An arginine on a strand of the ribonuclease P protein component from Prevotellaceae stands out in this binding site, a positive charge among nonpolar neighbours. The structures and outcomes that follow may be plausible, but all are computed and none is measured.

Target sequence: MVEKPSNSFPKQERICSKKLMDRLFNGRESHAMSAYPIRVIYRFETQEGGDDELPKAQVLMSVPKKCFKRAVKRNRVKRQMREAYRCNRHLLTAQVPENKSVLIAFVWLDAALYPTKEVAEKMKNLLQRISEKL

Starting minibinder: QEEEEEESDRSQFYALLIIVDELLMKYAKKIKVADISKKEDSFTIEFEIEIGDKTYEAEFSISYEDFRSLKLPEIREMIEKFLKSFLFKVRQ

Here is the predicted structure of the unmutated complex.
Amino acid sequence: MVEKPSNSFPKQERICSKKLMDRLFNGRESHAMSAYPIRVIYRFETQEGGDDELPKAQVLMSVPKKCFKRAVKRNRVKRQMREAYRCNRHLLTAQVPENKSVLIAFVWLDAALYPTKEVAEKMKNLLQRISEKL
Amino acid sequence: QEEEEEESDRSQFYALLIIVDELLMKYAKKIKVADISKKEDSFTIEFEIEIGDKTYEAEFSISYEDFRSLKLPEIREMIEKFLKSFLFKVRQ
């Protein structure tokens, strides 16, 4: 399937299926790490049969209500993480072998807002560390 | 039944992540989590602490059987006690 990037986040790069969500959050081969205030859960997938045209990475951004009760702040942090991911995802995707892909969930941990530059630095750190696990 | 056991395993990993997230909020300036993973018989958490230019590492493990038999506050207390001991030793 060939889908064009949207003005926010390509649907192909988002985790939208319950099956993928279950595999990532509850799967046997899932790992977690942190670069505070961001925690990731990730899982490498082998591309065998089925949909060989999936993107190298599929991601989810989560900002729990326990961090910010107001949706405006939660959505602001989600946008920061999405932008940081879009700008830096090449650090991981360029390293993913042709026969593999990765599922990643980014979860915000703090009750405070962070500068955009710091969010980008933490995102960069996590993406590089994930790529080193390949 | 097999589906119930797999649901319990998924719930345990998620519960552990929540506990670790809460502890990270409390100790954020001192502690980084390098890895949280499921091993054959246990959950394992690798912690790192940077003091000055030095990095210190510690590993906490809890068997699936112990995780299932304990209440979540007890598990949190075990991990926090481990972290406090680790932080104390590192400051020496």

The binder's first helix lies across the site, with Asp21 forming a salt bridge to that arginine, target Arg39. Its first strand pairs with the backbone of target Ala32 and Ser34. Each mutant is made from, and compared with, the best design so far, called the baseline.

## Mutant 1

What happens when F13W enlarges an aromatic ring in the binder's first helix?

Result: Predicted binding is stronger, and this becomes the baseline. Trp13 rests against target Ser30 as phenylalanine did, perhaps covering it better with its broader ring. Binder Leu24 also reaches target Leu109, while binder Arg10 leaves target Asn26.

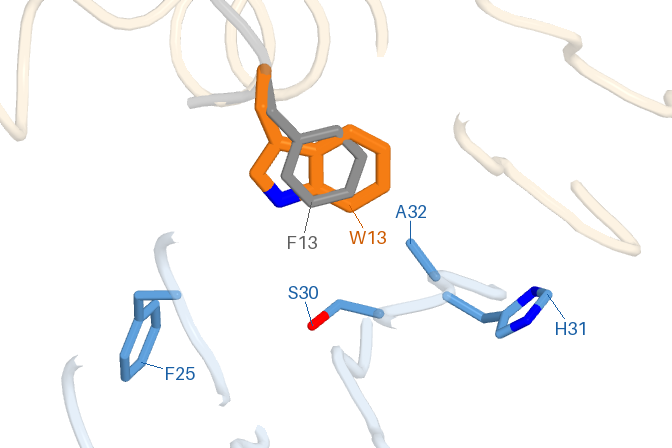
F13W, with the old side chain gray, the new one orange, and target Phe25, Ser30, His31 and Ala32 blue. Dashes in these pictures mark polar contacts in a single prediction; the description keeps to bonds found in a majority of the models.

## Mutant 2

How does the first strand respond to D35A?

Result: Predicted affinity decreases sharply, so the swap is dropped. Alanine cannot make the hydrogen bond from binder Asp35 to target His31, and no reliable binding arrangement emerges. The position seems to need a polar or charged group.

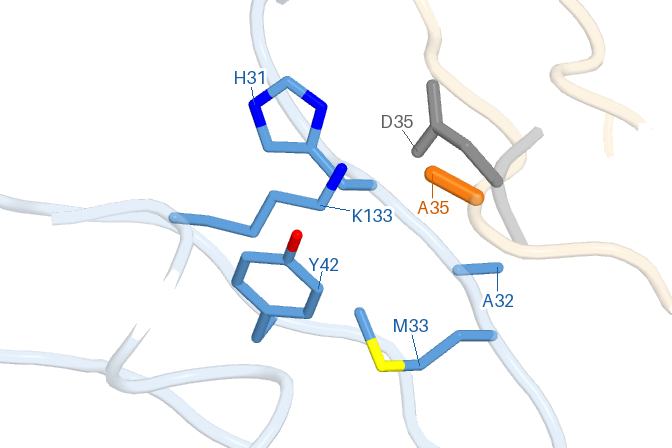
D35A beside target His31, Tyr42 and Lys133.

## Mutant 3

What if Y14K in the first helix joins D35N and I36A in the first strand?

Result: The mutant scores far below the baseline, and its placement on the target is uncertain. Binder Tyr14 had no consistent contact, but Asp35 bonded to target His31 and Ile36 covered target Ala32. Losing strand charge or bulk could be responsible, though neither is isolated.

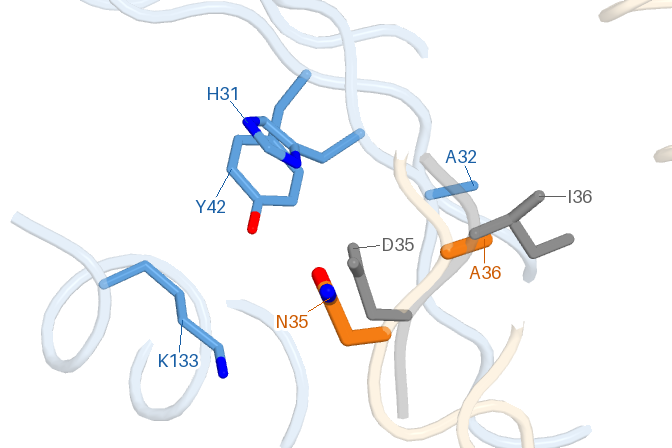
D35N and I36A near target His31 and Ala32.

## Mutant 4

Does the first strand gain or lose from I36V with K38R?

Result: Predicted binding is much weaker, and the baseline stays. Val36 keeps the backbone bond to target Ala32 but loses isoleucine's packing there. Arg38 lies against target Arg28, as lysine did, and adds hydrogen bonds to the backbone of target Gly27 and Ser30. Lost helix packing on target Ile41 and Leu109 may contribute to the decline.

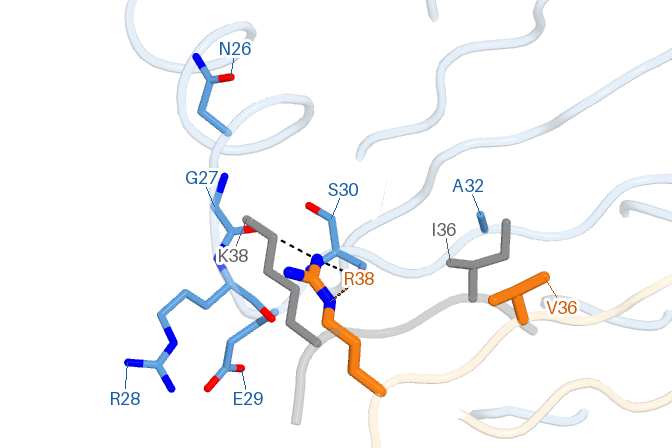
I36V and K38R with target Gly27, Arg28, Ser30 and Ala32.

## Mutant 5

And if K38R is paired with D35E?

Result: Predicted affinity increases, and both swaps enter the baseline. The binder shifts, and the longer Glu35 trades aspartate's bond to target His31 for packing on target Met33 and a salt bridge with target Lys133. Arg38, richer in hydrogen-bond donors than lysine, engages the backbone of target Gly27, Arg28 and Ser30. Binder Tyr14 also bonds to the backbone of target Phe25. Since Mutant 4 also carried Arg38, arginine is no guarantee of a gain.

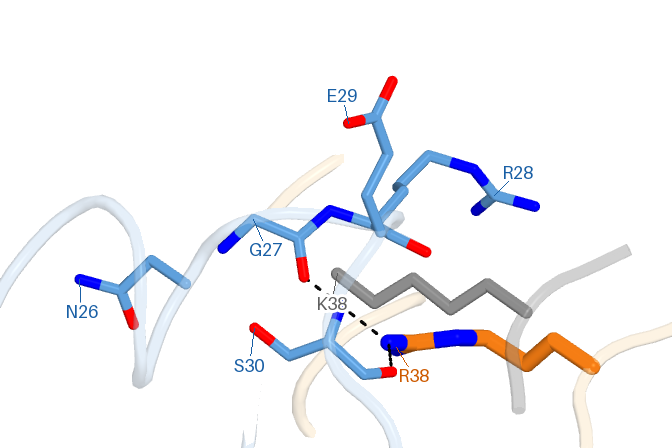
K38R beside target Gly27, Arg28 and Ser30.

## Mutant 6

What comes of Y14L in the first helix and I36F in the first strand?

Result: The pair is predicted to impair binding greatly and is discarded. Leu14 touches target Phe25 but lacks the hydroxyl to bond with its backbone. Phe36 retains isoleucine's contacts with target Ala32, while binder Asp21 and Leu24 lose target Ser34. Either the missing hydroxyl or the added bulk might unsettle the helix.

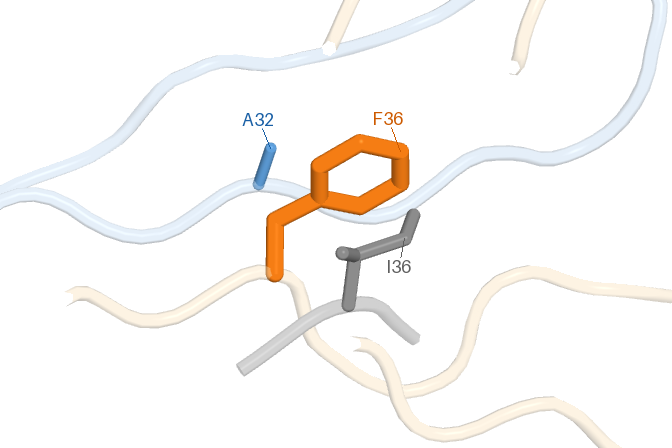
I36F next to target Ala32.

## Mutant 7

How does the helix swap D9E fare with the strand swaps A34E and I36M?

Result: This mutant is inferior by the score and is not kept. Glu9 preserves the salt bridge to target Arg28, and Met36 the contacts with target Ala32. Glu34 gains a salt bridge to target Arg129, while backbone pairing with target Ser34 passes from binder position 34 to Val33. The helix again loses target Ser34, which may outweigh the new charge pair.

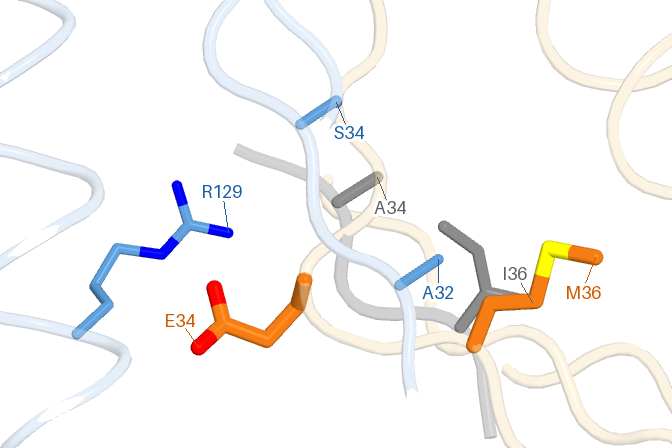
A34E and I36M with target Ala32, Ser34 and Arg129.

## Mutant 8

What follows from D21H and L24F in the first helix, plus E48T in the second strand?

Result: Predicted binding is far weaker, with no dependable pose, so the baseline stands. Binder Asp21 had paired with target Arg39, Glu48 with target Arg129, and Leu24 had nestled against target Ser34 and Tyr36. Removing acids that face arginines is a plausible cost, although the larger ring could also interfere.

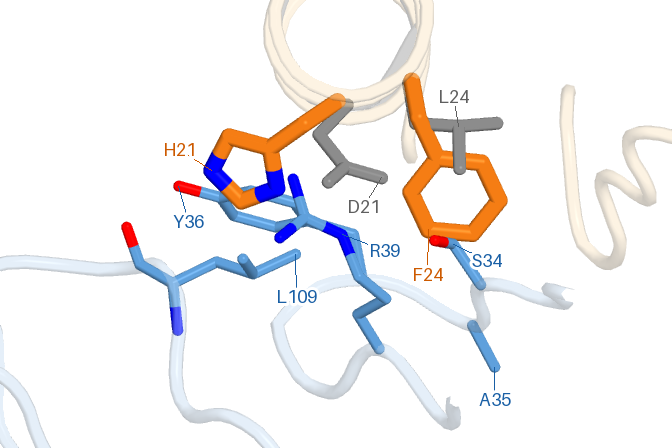
D21H and L24F overlaid on the earlier pose, near target Ser34, Tyr36, Arg39 and Leu109.

## Mutant 9

Where do the strand swaps E35D and E48R lead?

Result: Predicted affinity decreases steeply, and neither is retained. Asp35 bonds to target His31 and Tyr42 in place of glutamate's contacts with target Met33 and Lys133. Arg48 replaces a salt bridge to target Arg129 with a nearby positive charge, which probably repels it.

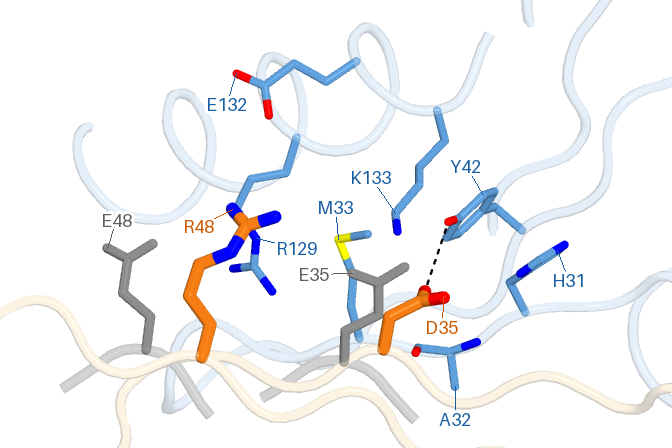
E35D and E48R among target His31, Tyr42, Arg129 and Lys133.

## Mutant 10

What do Y14N and R38I do alongside Y64I in the second helix?

Result: Together they score far below the baseline, which remains. Asn14 only grazes target Phe25, losing tyrosine's backbone bond. Ile38 still meets target Arg28, but its hydrocarbon side chain cannot bond to the loop backbone. Ile64 brushes the same arginine, where tyrosine had no lasting contact. The binder shifts, perhaps because its polar anchors are gone.

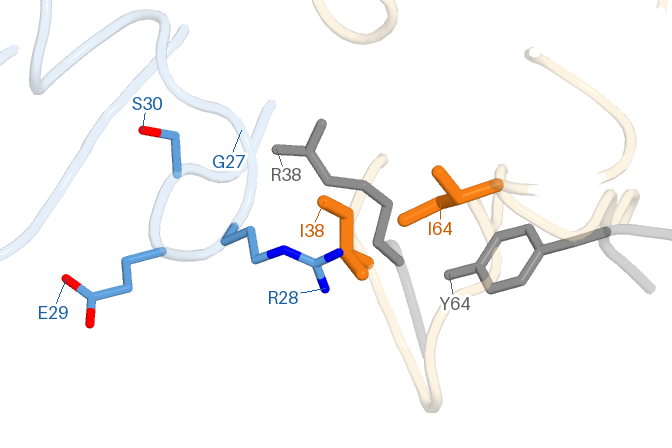
R38I and Y64I by target Gly27, Arg28 and Ser30.

## Mutant 11

How about V33W in the first strand with Y64E in the second helix?

Result: These swaps are predicted to impair binding severely and are set aside. Trp33 stays against target Arg129 but exchanges valine's packing on target Met33 for target Ala35. Glu64 gains a salt bridge to target Arg28, while binder Ile36 stops packing on target Ala32. The bulky indole may disturb how the strand sits.

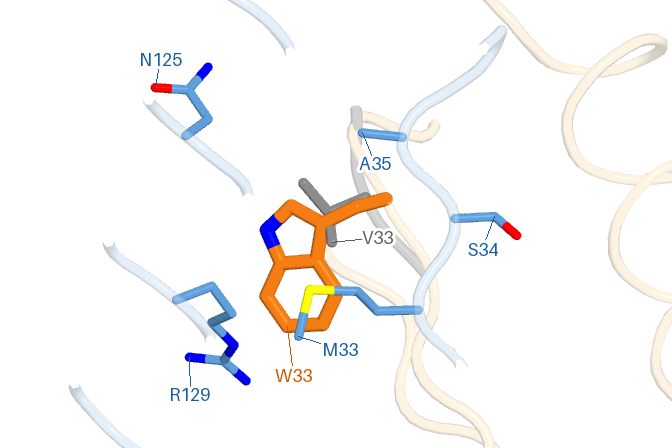
V33W with target Met33, Ala35 and Arg129.

## Mutant 12

What is the effect of Y14M and L17Y in the first helix, combined with E48Y?

Result: The mutant is far inferior by the score, leaving the baseline in place. Met14 loses the bond to target Phe25, and Tyr48 merely skims target Arg129 where glutamate formed a salt bridge. Tyr17 keeps leucine's packing on target Ala32 and Arg39 and adds target Ile41, apparently too little to offset the polar losses.

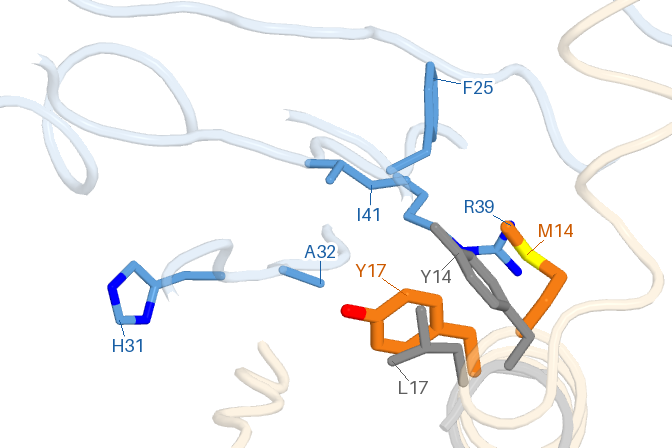
L17Y and Y14M near target Phe25, Ala32, Arg39 and Ile41.

## Mutant 13

What changes with E6Q and I18D in the first helix and V33H in the first strand?

Result: The combination is predicted to improve binding and becomes the baseline. Ile18 hardly reached target Arg39, whereas Asp18 forms a salt bridge with it, one helical turn from binder Asp21. His33 keeps valine's packing on target Met33 and Arg129, and binder position 6 still has no regular partner. The new charge pair is the likeliest explanation, but it is not tested alone.

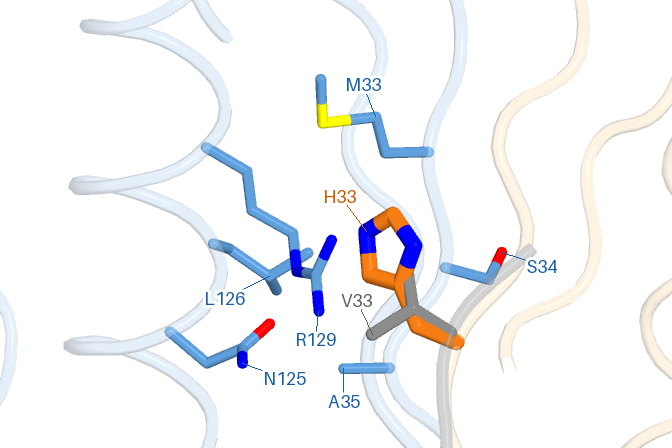
V33H beside target Met33, Asn125 and Arg129.

## Mutant 14

How does I36V behave with the neighbouring swap S37T?

Result: Predicted binding is about the same, so the baseline is unchanged. Val36 again keeps its backbone bond to target Ala32 without the packing. Thr37 touches and hydrogen-bonds to target His31, where serine had no stable contact, and this may compensate.

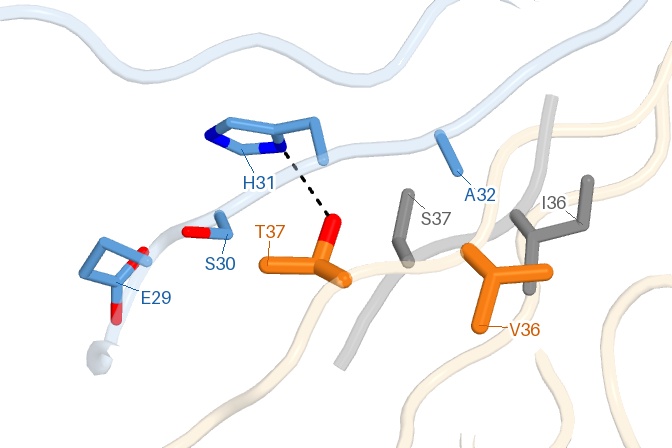
I36V and S37T with target His31 and Ala32.

## Mutant 15

What if L17A, A34G and I36V shrink side chains in both helix and strand?

Result: Predicted affinity decreases, and the swaps are dropped. Ala17 still touches target Arg39, but both it and Val36 lose their packing on target Ala32. Gly34 gives up alanine's backbone bond to target Ser34, possibly because glycine makes the strand more flexible.

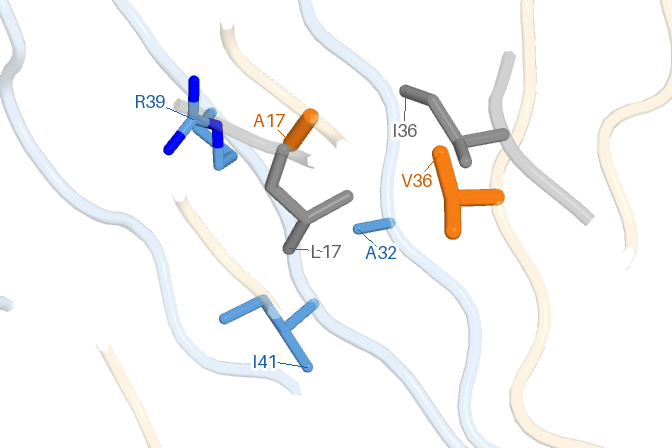
I36V and L17A near target Ala32, Arg39 and Ile41.

## Mutant 16

What do R68G in the second helix and M78L in the third bring?

Result: The mutant scores about level with the baseline and is not adopted. Neither position holds a persistent contact with the target before or after, which fits the lack of change.

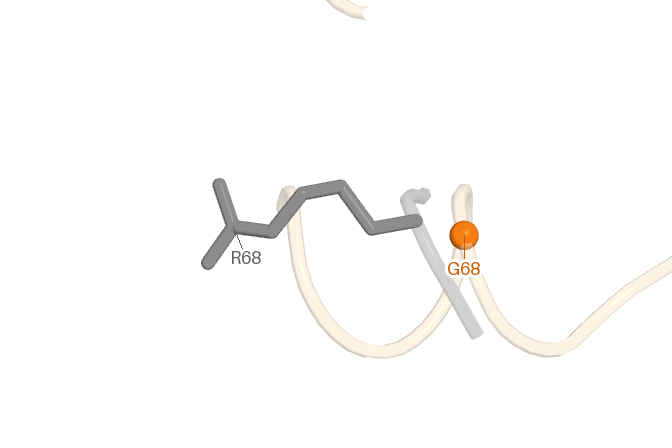
R68G, with no target residue close enough to draw.

## Mutant 17

How does the first strand take A34Y with R38H?

Result: Predicted binding is much weaker, so the baseline holds. Tyr34 keeps the backbone pairing with target Ser34 and adds packing on target Ala32, Ser34 and Arg39. His38, like arginine, bonds to the target's loop backbone. However, the pose moves, and binder Trp13 and Leu17 lose target Ala32. The tyrosine may be taking space that the helix needs.

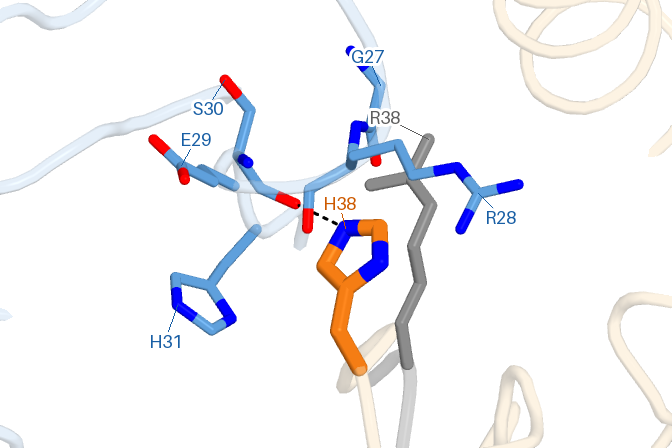
R38H beside target Gly27, Arg28, Glu29 and Ser30.

## What the predictions favor

The best design is Mutant 13, which scores far above the start and carries E6Q, F13W, I18D, V33H, D35E and K38R.

Final sequence: QEEEEQESDRSQWYALLDIVDELLMKYAKKIKHAEISRKEDSFTIEFEIEIGDKTYEAEFSISYEDFRSLKLPEIREMIEKFLKSFLFKVRQ

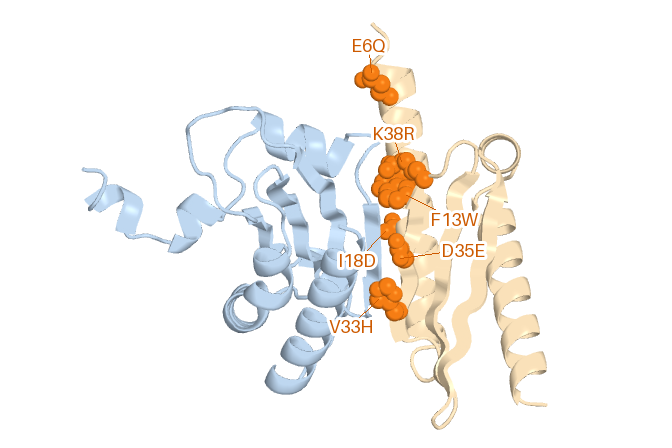
The final complex, with the target pale blue, the binder pale orange and side chains that differ from the start as orange spheres.

The predictions favor a binder strand that pairs with the target's backbone, with a small Ala34 opposite target Ser34 and Ile36 covering target Ala32. Along that strand they favor a moderately sized residue at position 33 against target Met33, and Arg38 to donate hydrogen bonds to the loop around target Ser30.

On the binder's helix, they favor Trp13, the only gain shown by a lone swap, and Leu17, both against target Ala32. Binder Tyr14 offers a hydroxyl to the backbone of target Phe25, while the nonpolar Leu24 and Met25 cover target Tyr36. Binder acids meet the site's positive charges: Asp18 and Asp21 at target Arg39, Glu35 at target Lys133, and Glu48 at target Arg129.

The predictions disfavor removing or reversing the acids at binder positions 21, 35 and 48, replacing Tyr14, thinning the packing around target Ala32, and placing large aromatics at binder positions 33, 34 or 36. Apart from D35A, these warnings rest on combined swaps. Across the mutants, a new contact seems to pay mainly when the strand pairing and helix packing survive alongside it.